Target, a MarR-family DNA-binding transcriptional regulator from Pseudomonadota: MQTNNIGFLLTDIIRLMRREYSKSDLCMTPMQARALVYVSHCEGIRQVQLAEMLDIQPITLARLIDQLAEDELVERRPDPKDRRAYGLYLMDKSAPLLEKIDIEVKRVREKALQGLTEEQANALQGALSVMHKNLSTDLSL

Starting binder, a nanobody: QVQLQESGGGLVQPGGSLRLSCAASGTELLLKNVGWYRQAPGKERELVASIISVVITNYAESVEGRFTISRDNVKNTLYLQMNSLKPEDTAMYYCRDDNTDSWGQGTQVTVSS

The predicted pose of the binder on its target:
């Protein structure tokens, strides 16, 4: 049994899940959808923090946020603690798009987990959470 | 330096609801791995709910569907909404910042039956 193949398998599973998402009619890039989802969970997040979470350059994120702002999906609000910093917030127009994203996320998740029992799916989630914790112990502060 | 302060516990009848709050200072909860734990008398502390990787919520099987973890980034506060409470939910509830291994002092939840 070759357990050292976990990294390659995870990378390929992510690629395949992204291909499934591309079959949707969302008119958004995967990165735009991810950014919107992160903002929905963490309103007030600064662009530099979001860029770090998405593993992209701050300038790349700034362009992406400009696009989402032009589409009236997010807005920047000044941070009360630092006037030169902005937090990211949802605009009302994003709500129906986030519902569509949620539907697609669930569809792809169900397809990926097809054939697993509930116990197996829960065990998988638990194992991945432990792996995430192990890799997160040296977090930037 | 890091301080976590729980509130919102109390006595409630079975089937009732409570919302726990955990106000944080000396840390920003936004990007941290955070969670609620509980400890009943004579038992080990157990995970109830957590948020990891910003968007991933986890729940103990015994509370799934009844409890909801959330946070308010402006108030820097973590919440646990507890619905359909049962006597077995009686415990001291603790907030934890997993990244700094910081704990609050706890808030008591008692479901009398």
């Amino acid at each position: 049994m070759q357990t050292n193949n976990i990294g390659f398998l995870l990378t390929d599973i992510i690629r395949l899940m992204r291909r499934e998402y591309s079959k949707s009619d969302l008119c958004m890039t995967p990165m735009q959808a991810r950014a919107l989802v992160y903002v929905s969970h963490c309103e007030g997040i600064r662009q530099v923090q979001l860029a770090e979470m998405l593993d992209i350059q701050p300038i790349t994120l700034a362009r992406l946020i400009d696009q989402l702002a032009e589409d009236e999906l997010v807005e920047r609000r000044p941070d009360p603690k630092d006037r030169r910093a902005y937090g990211l917030y949802l605009m009302d127009k994003s709500a129906p798009l986030l519902e569509k994203i949620d539907i697609e996320v669930k569809r792809v998740r169900e397809k990926a987990l097809q054939g697993l029992t509930e116990e197996q799916a829960n065990a998988l989630q638990g194992a991945l959470s432990v792996m995430h914790k192990n890799l997160s112990t040296d977090l930037s502060l | 330096q890091v301080q976590l302060q729980e509130s919102g516990g109390g006595l409630v009848q079975p089937g009732g609801s409570l919302r726990l709050s955990c106000a944080a200072s000396g840390t920003e909860l936004l990007l941290k791995n955070v969670g609620w734990y509980r400890q009943a008398p004579g038992k080990e502390r157990e995970l109830v709910a957590s948020i990891i990787s910003v968007v991933i919520t986890n729940y103990a099987e015994s509370v799934e569907g009844r409890f909801t973890i959330s946070r308010d980034n402006v108030k820097n506060t973590l919440y646990l909404q507890m619905n359909s409470l049962k006597p077995e939910d009686t415990a001291m509830y603790y907030c934890r910042d997993d990244n700094t291994d910081s704990w609050g002092q706890g808030t008591q939840v008692t479901v009398s039956s």

The site spanned two parts of the target: one around Tyr38, His41, Cys42 and Met53, the other a helix carrying His132 and Lys133 and leading into the C-terminal tail. The nanobody initially met it mainly through CDR1 and CDR2. Numbering is sequential along each chain, not by an antibody scheme. Swapped residues are the binder's, and their contact partners are the target's. All structures and all effects on binding were computed rather than measured. Each round was compared with the parent, the best design up to then.

Round 1 swapped Thr100 to Arg in CDR3, where threonine had no stable target contact. With Arg100 in place, predicted binding stayed level. Arginine found no lasting partner either, and the starting design remained the parent.

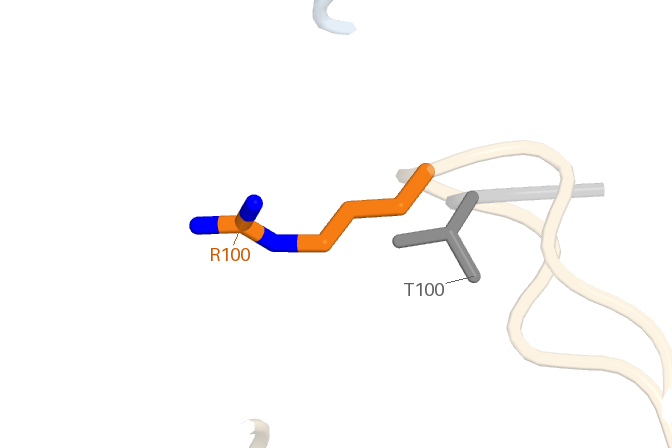
Thr100 to Arg, with the old side chain gray, the new one orange and no target residue (blue in close-ups) near enough to draw. In every panel, a dashed line is a polar contact in that particular model; the description keeps to bonds found in a majority of the models.

Round 2 combined Thr100 to Arg with Asn33 to Tyr in CDR1, where asparagine only grazed His132 and Ser136. The computed read was a probable gain in affinity, and both swaps entered the parent. Tyr33 packed against His132 and Lys133, hydrogen-bonding to the histidine and the lysine's backbone. The binder shifted, and its Glu28 formed a salt bridge with the target's Arg46. Since Arg100 alone had made little difference, the tyrosine's reach and polar tip probably explained the gain.

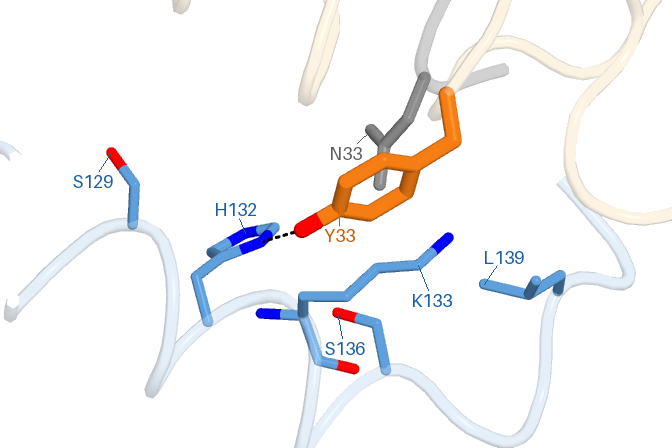
Asn33 to Tyr beside the target's His132, Lys133 and Ser136.

Round 3 swapped Tyr33 to Leu and Asn99 to Gln. The tyrosine had gripped His132 and Lys133, while Asn99 in CDR3 rested against Leu139. The variant's predicted binding underperformed the parent's. Neither replacement held a contact, the binder moved, and its Glu28 salt bridge broke. Leucine cannot make tyrosine's side-chain hydrogen bonds, though either swap could have contributed.

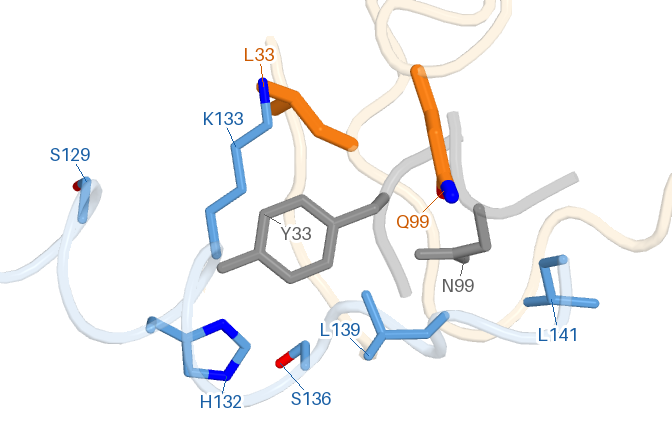
Tyr33 to Leu and Asn99 to Gln near the target's His132, Lys133 and Leu139.

Round 4 returned Tyr33, the partner of His132 and Lys133, to Asn, and swapped Asp98 to Glu in CDR3, where aspartate brushed Lys133. With both in place, modelled binding fell. Asn33 made only glancing contacts and Glu98 kept none. Losing the ring was a plausible cause, but was not tested alone.

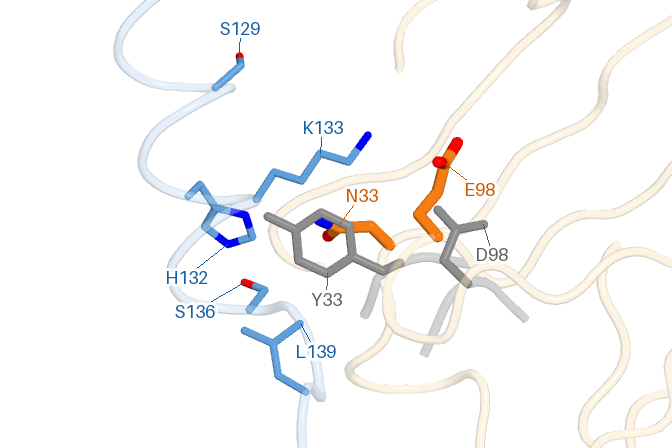
Tyr33 to Asn and Asp98 to Glu by the target's His132 and Lys133.

Round 5 swapped Glu28, the CDR1 residue salt-bridged to Arg46, to Asp. The prediction was a large loss in affinity. Asp28 merely skimmed Gln49. The charge was unchanged, so a side chain one carbon shorter apparently could not reach the arginine.

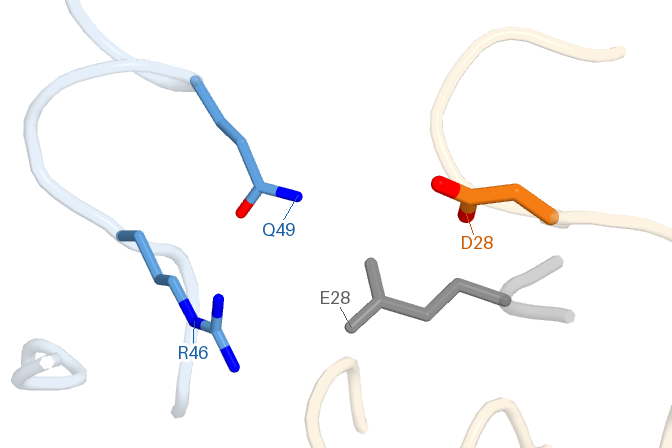
Glu28 to Asp with the target's Arg46 and Gln49.

Round 6 swapped Tyr33 to Phe and, in CDR2, Ile52 to Gly. Both old residues packed against His132, with the tyrosine also hydrogen-bonded to it. Predicted binding fell far short of the parent's. No reliable bound arrangement emerged, so contacts could not explain the result. Removing a hydroxyl and a hydrophobic side chain together may have left too little to hold His132.

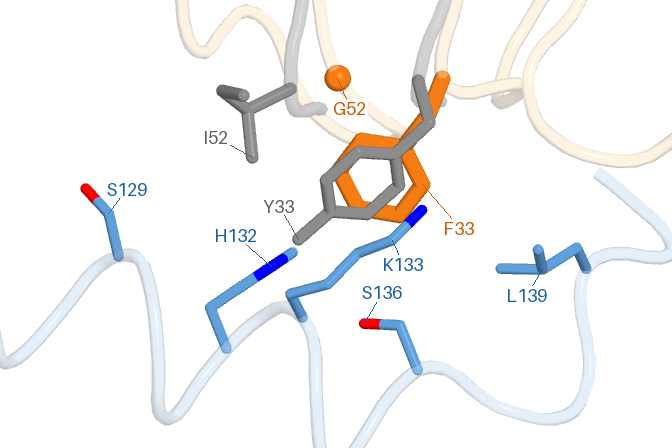
Tyr33 to Phe and Ile52 to Gly, laid onto the parent's pose near the target's His132 and Lys133.

Round 7 swapped Leu30 to Gly in CDR1, where leucine lay against Leu139 and Leu141. With glycine there, computed binding held level, and the parent was kept. Gly30 made only faint contact with Leu141, suggesting that the leucine's packing had contributed little overall.

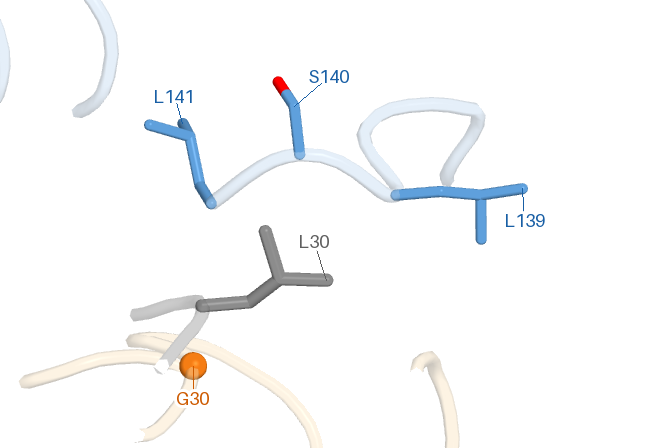
Leu30 to Gly beside the target's Leu139 and Leu141.

Round 8 swapped Leu31 to Arg in CDR1 and Ser53 to Tyr in CDR2. Leu31 had packed against Gln49, Met53 and Leu141, with a backbone hydrogen bond to the last, while serine grazed Met53 and His132. The model pointed to a probable loss in affinity. Arg31 gained a salt bridge to the target's Glu52, and Tyr53 packed against Met53 and His132. These apparently did not make up for losing the binder's Glu28 salt bridge and position 31's hold on Leu141.

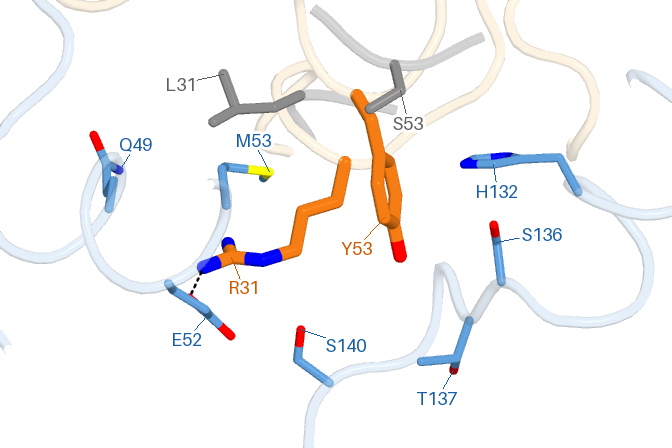
Leu31 to Arg and Ser53 to Tyr among the target's Glu52, Met53 and His132.

Round 9 swapped Leu31 to Lys and Val54 to Thr. The leucine had sat among Gln49, Met53 and Leu141, and the CDR2 valine against Tyr38 and Met53. The variant was predicted to bind less well than the parent. Thr54 kept valine's partners, but Lys31 had only a hydrogen bond to Leu141's backbone, and the Glu28 salt bridge again disappeared. Position 31 seemed to suit a hydrophobic residue, though neither charged replacement was tried alone.

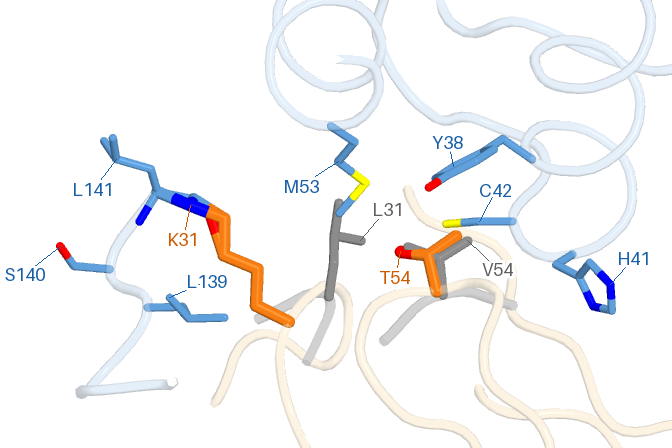
Leu31 to Lys and Val54 to Thr near the target's Tyr38, Met53 and Leu141.

Round 10 swapped Tyr33 to Gln at the His132 and Lys133 contact, and Val54 to Leu at the Tyr38 and Met53 contact. With these in place, predicted binding dropped sharply. Gln33 hydrogen-bonded to His132 and Ser129's backbone but no longer packed against the histidine, while Leu54 added Cys42. The binder's Glu28 lost Arg46. Missing ring packing or extra bulk at 54 could have disturbed the fit.

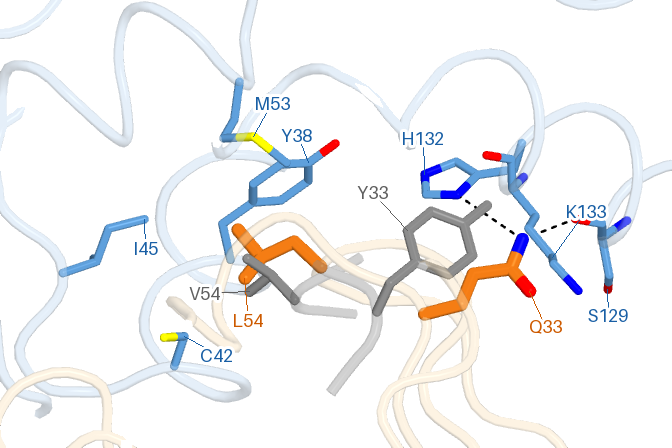
Tyr33 to Gln and Val54 to Leu with the target's Tyr38, Met53, His132 and Lys133.

Round 11 swapped Val55 to His in CDR2, where valine nestled against Val37, Tyr38 and His41. The computed verdict was a large loss in affinity, with no dependable pose to inspect. A larger, polar ring probably suited this hydrophobic spot poorly.

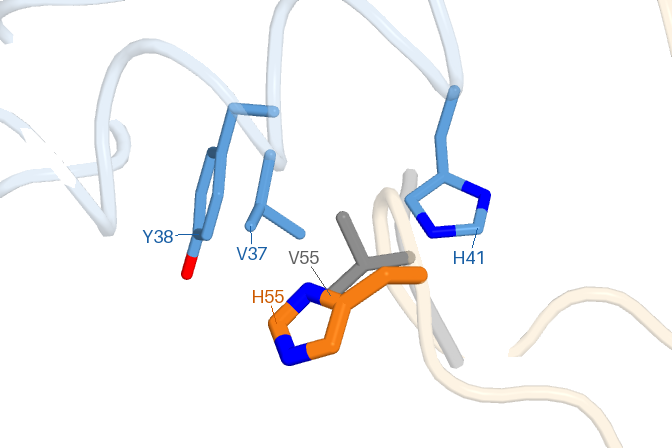
Val55 to His by the target's Val37, Tyr38 and His41.

Round 12 swapped Leu30, which touched Leu139 and Leu141, to Ser, and Tyr33, which held His132 and Lys133, to Asn. Modelled binding trailed the parent's. Ser30 brushed Cys42, Asn33 hydrogen-bonded to Ser136, and the Glu28 salt bridge was lost. Because Leu30 had been dispensable in round 7, the missing tyrosine was the likelier cause.

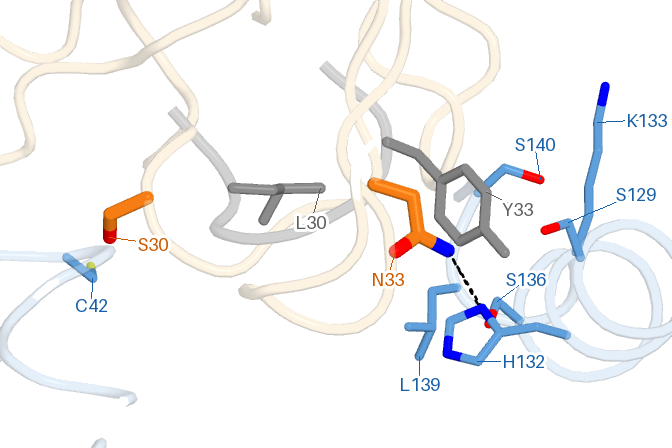
Leu30 to Ser and Tyr33 to Asn near the target's Cys42, His132 and Ser136.

Round 13 swapped Ser53, in light contact with the target's Met53 and His132, to Thr. With threonine in place, predicted binding fell. It made the same faint contacts, and the binder's Leu30 came off Leu141. These small changes did not clearly explain the drop.

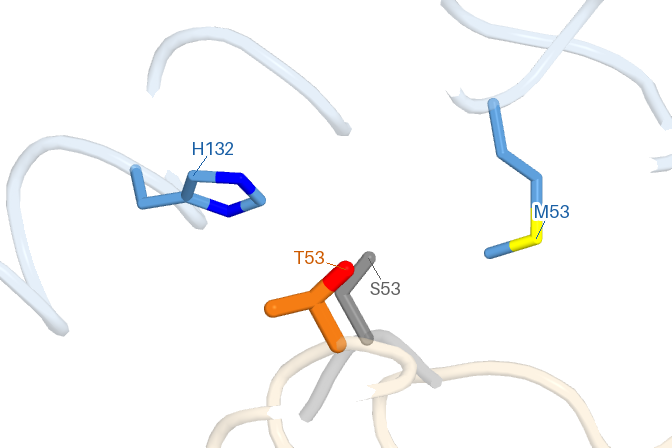
Ser53 to Thr beside the target's Met53 and His132.

Round 14 swapped Leu30 to Gly and Lys32 to Tyr in CDR1. The leucine had touched Leu139 and Leu141, and the lysine only Met53. The read from the model was a probable gain in affinity, and this pair was carried forward. Gly30 grazed Leu141, while Tyr32 packed against Met53, His132, Leu139 and Leu141, linking both parts of the site. Gly30 alone had been neutral, so the broad ring on this largely hydrophobic surface likely drove the gain, perhaps helped by the room glycine left.

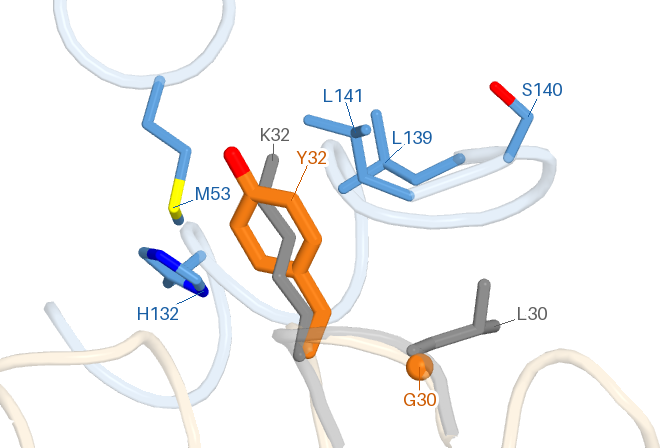
Leu30 to Gly and Lys32 to Tyr among the target's Met53, His132, Leu139 and Leu141.

Round 15 swapped Asn99, by then only brushing Ser136 and Leu139, to Lys. The variant outperformed the parent in predicted binding and replaced it. Lys99 packed against both residues and hydrogen-bonded to Ser136's side chain and backbone, while the binder's Tyr32 gained a backbone hydrogen bond to Leu141. Lysine's long, flexible chain and terminal amine probably suited this mixed polar and hydrophobic spot.

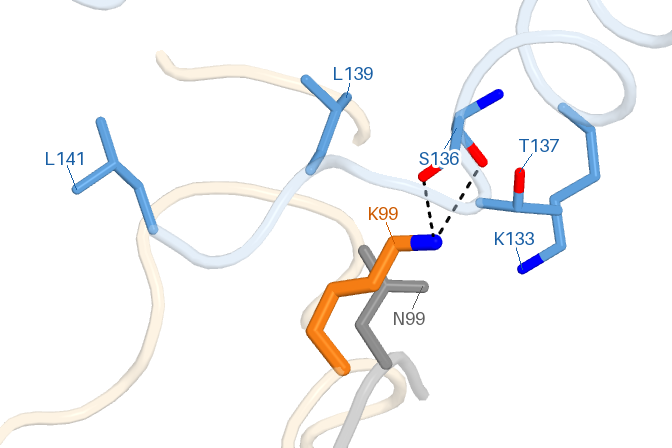
Asn99 to Lys beside the target's Ser136 and Leu139.

Round 16 swapped Val55 to Pro and Lys99 to Tyr. Valine had packed against Val37, Tyr38 and His41, and lysine had held Ser136 and Leu139. With both swaps in place, computed binding fell steeply. Pro55 lost Val37. Tyr99 kept the bond to Ser136's backbone and touched Thr137, but lost the side-chain bond and Leu139. Proline may also have strained CDR2, and the two effects could not be separated.

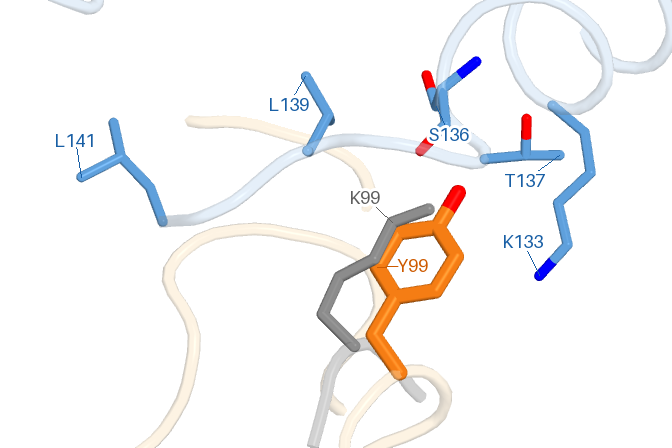
Lys99 to Tyr near the target's Ser136, Thr137 and Leu139.

The best design came from round 15, with Gly30, Tyr32, Tyr33, Lys99 and Arg100. It had a confidently modelled interface and was predicted to bind far better than the start.

Final binder: QVQLQESGGGLVQPGGSLRLSCAASGTELGLYYVGWYRQAPGKERELVASIISVVITNYAESVEGRFTISRDNVKNTLYLQMNSLKPEDTAMYYCRDDKRDSWGQGTQVTVSS

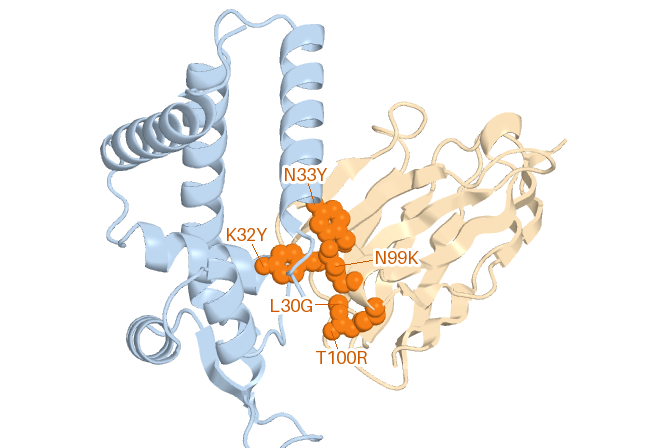
The final complex, with the target pale blue, the binder pale orange and side chains changed from the start as orange spheres.

For this target, the predictions favored binder tyrosines at 32, over Met53 and the tail leucines, and at 33, packing and hydrogen-bonding at His132 and Lys133. They favored glutamate at 28 to reach Arg46, and lysine at 99 to engage Ser136 and Leu139. Aliphatic residues supplied much of the remaining packing: Leu31 against Met53 and Leu141, Ile52 against His132, and Val54 and Val55 around Tyr38. Positions 30 and 100 appeared more tolerant. The clearest single swaps to avoid were aspartate at 28, histidine at 55 and threonine at 53. Replacing Tyr33 or putting a positive charge at 31 was also disfavored, though tested only alongside other swaps.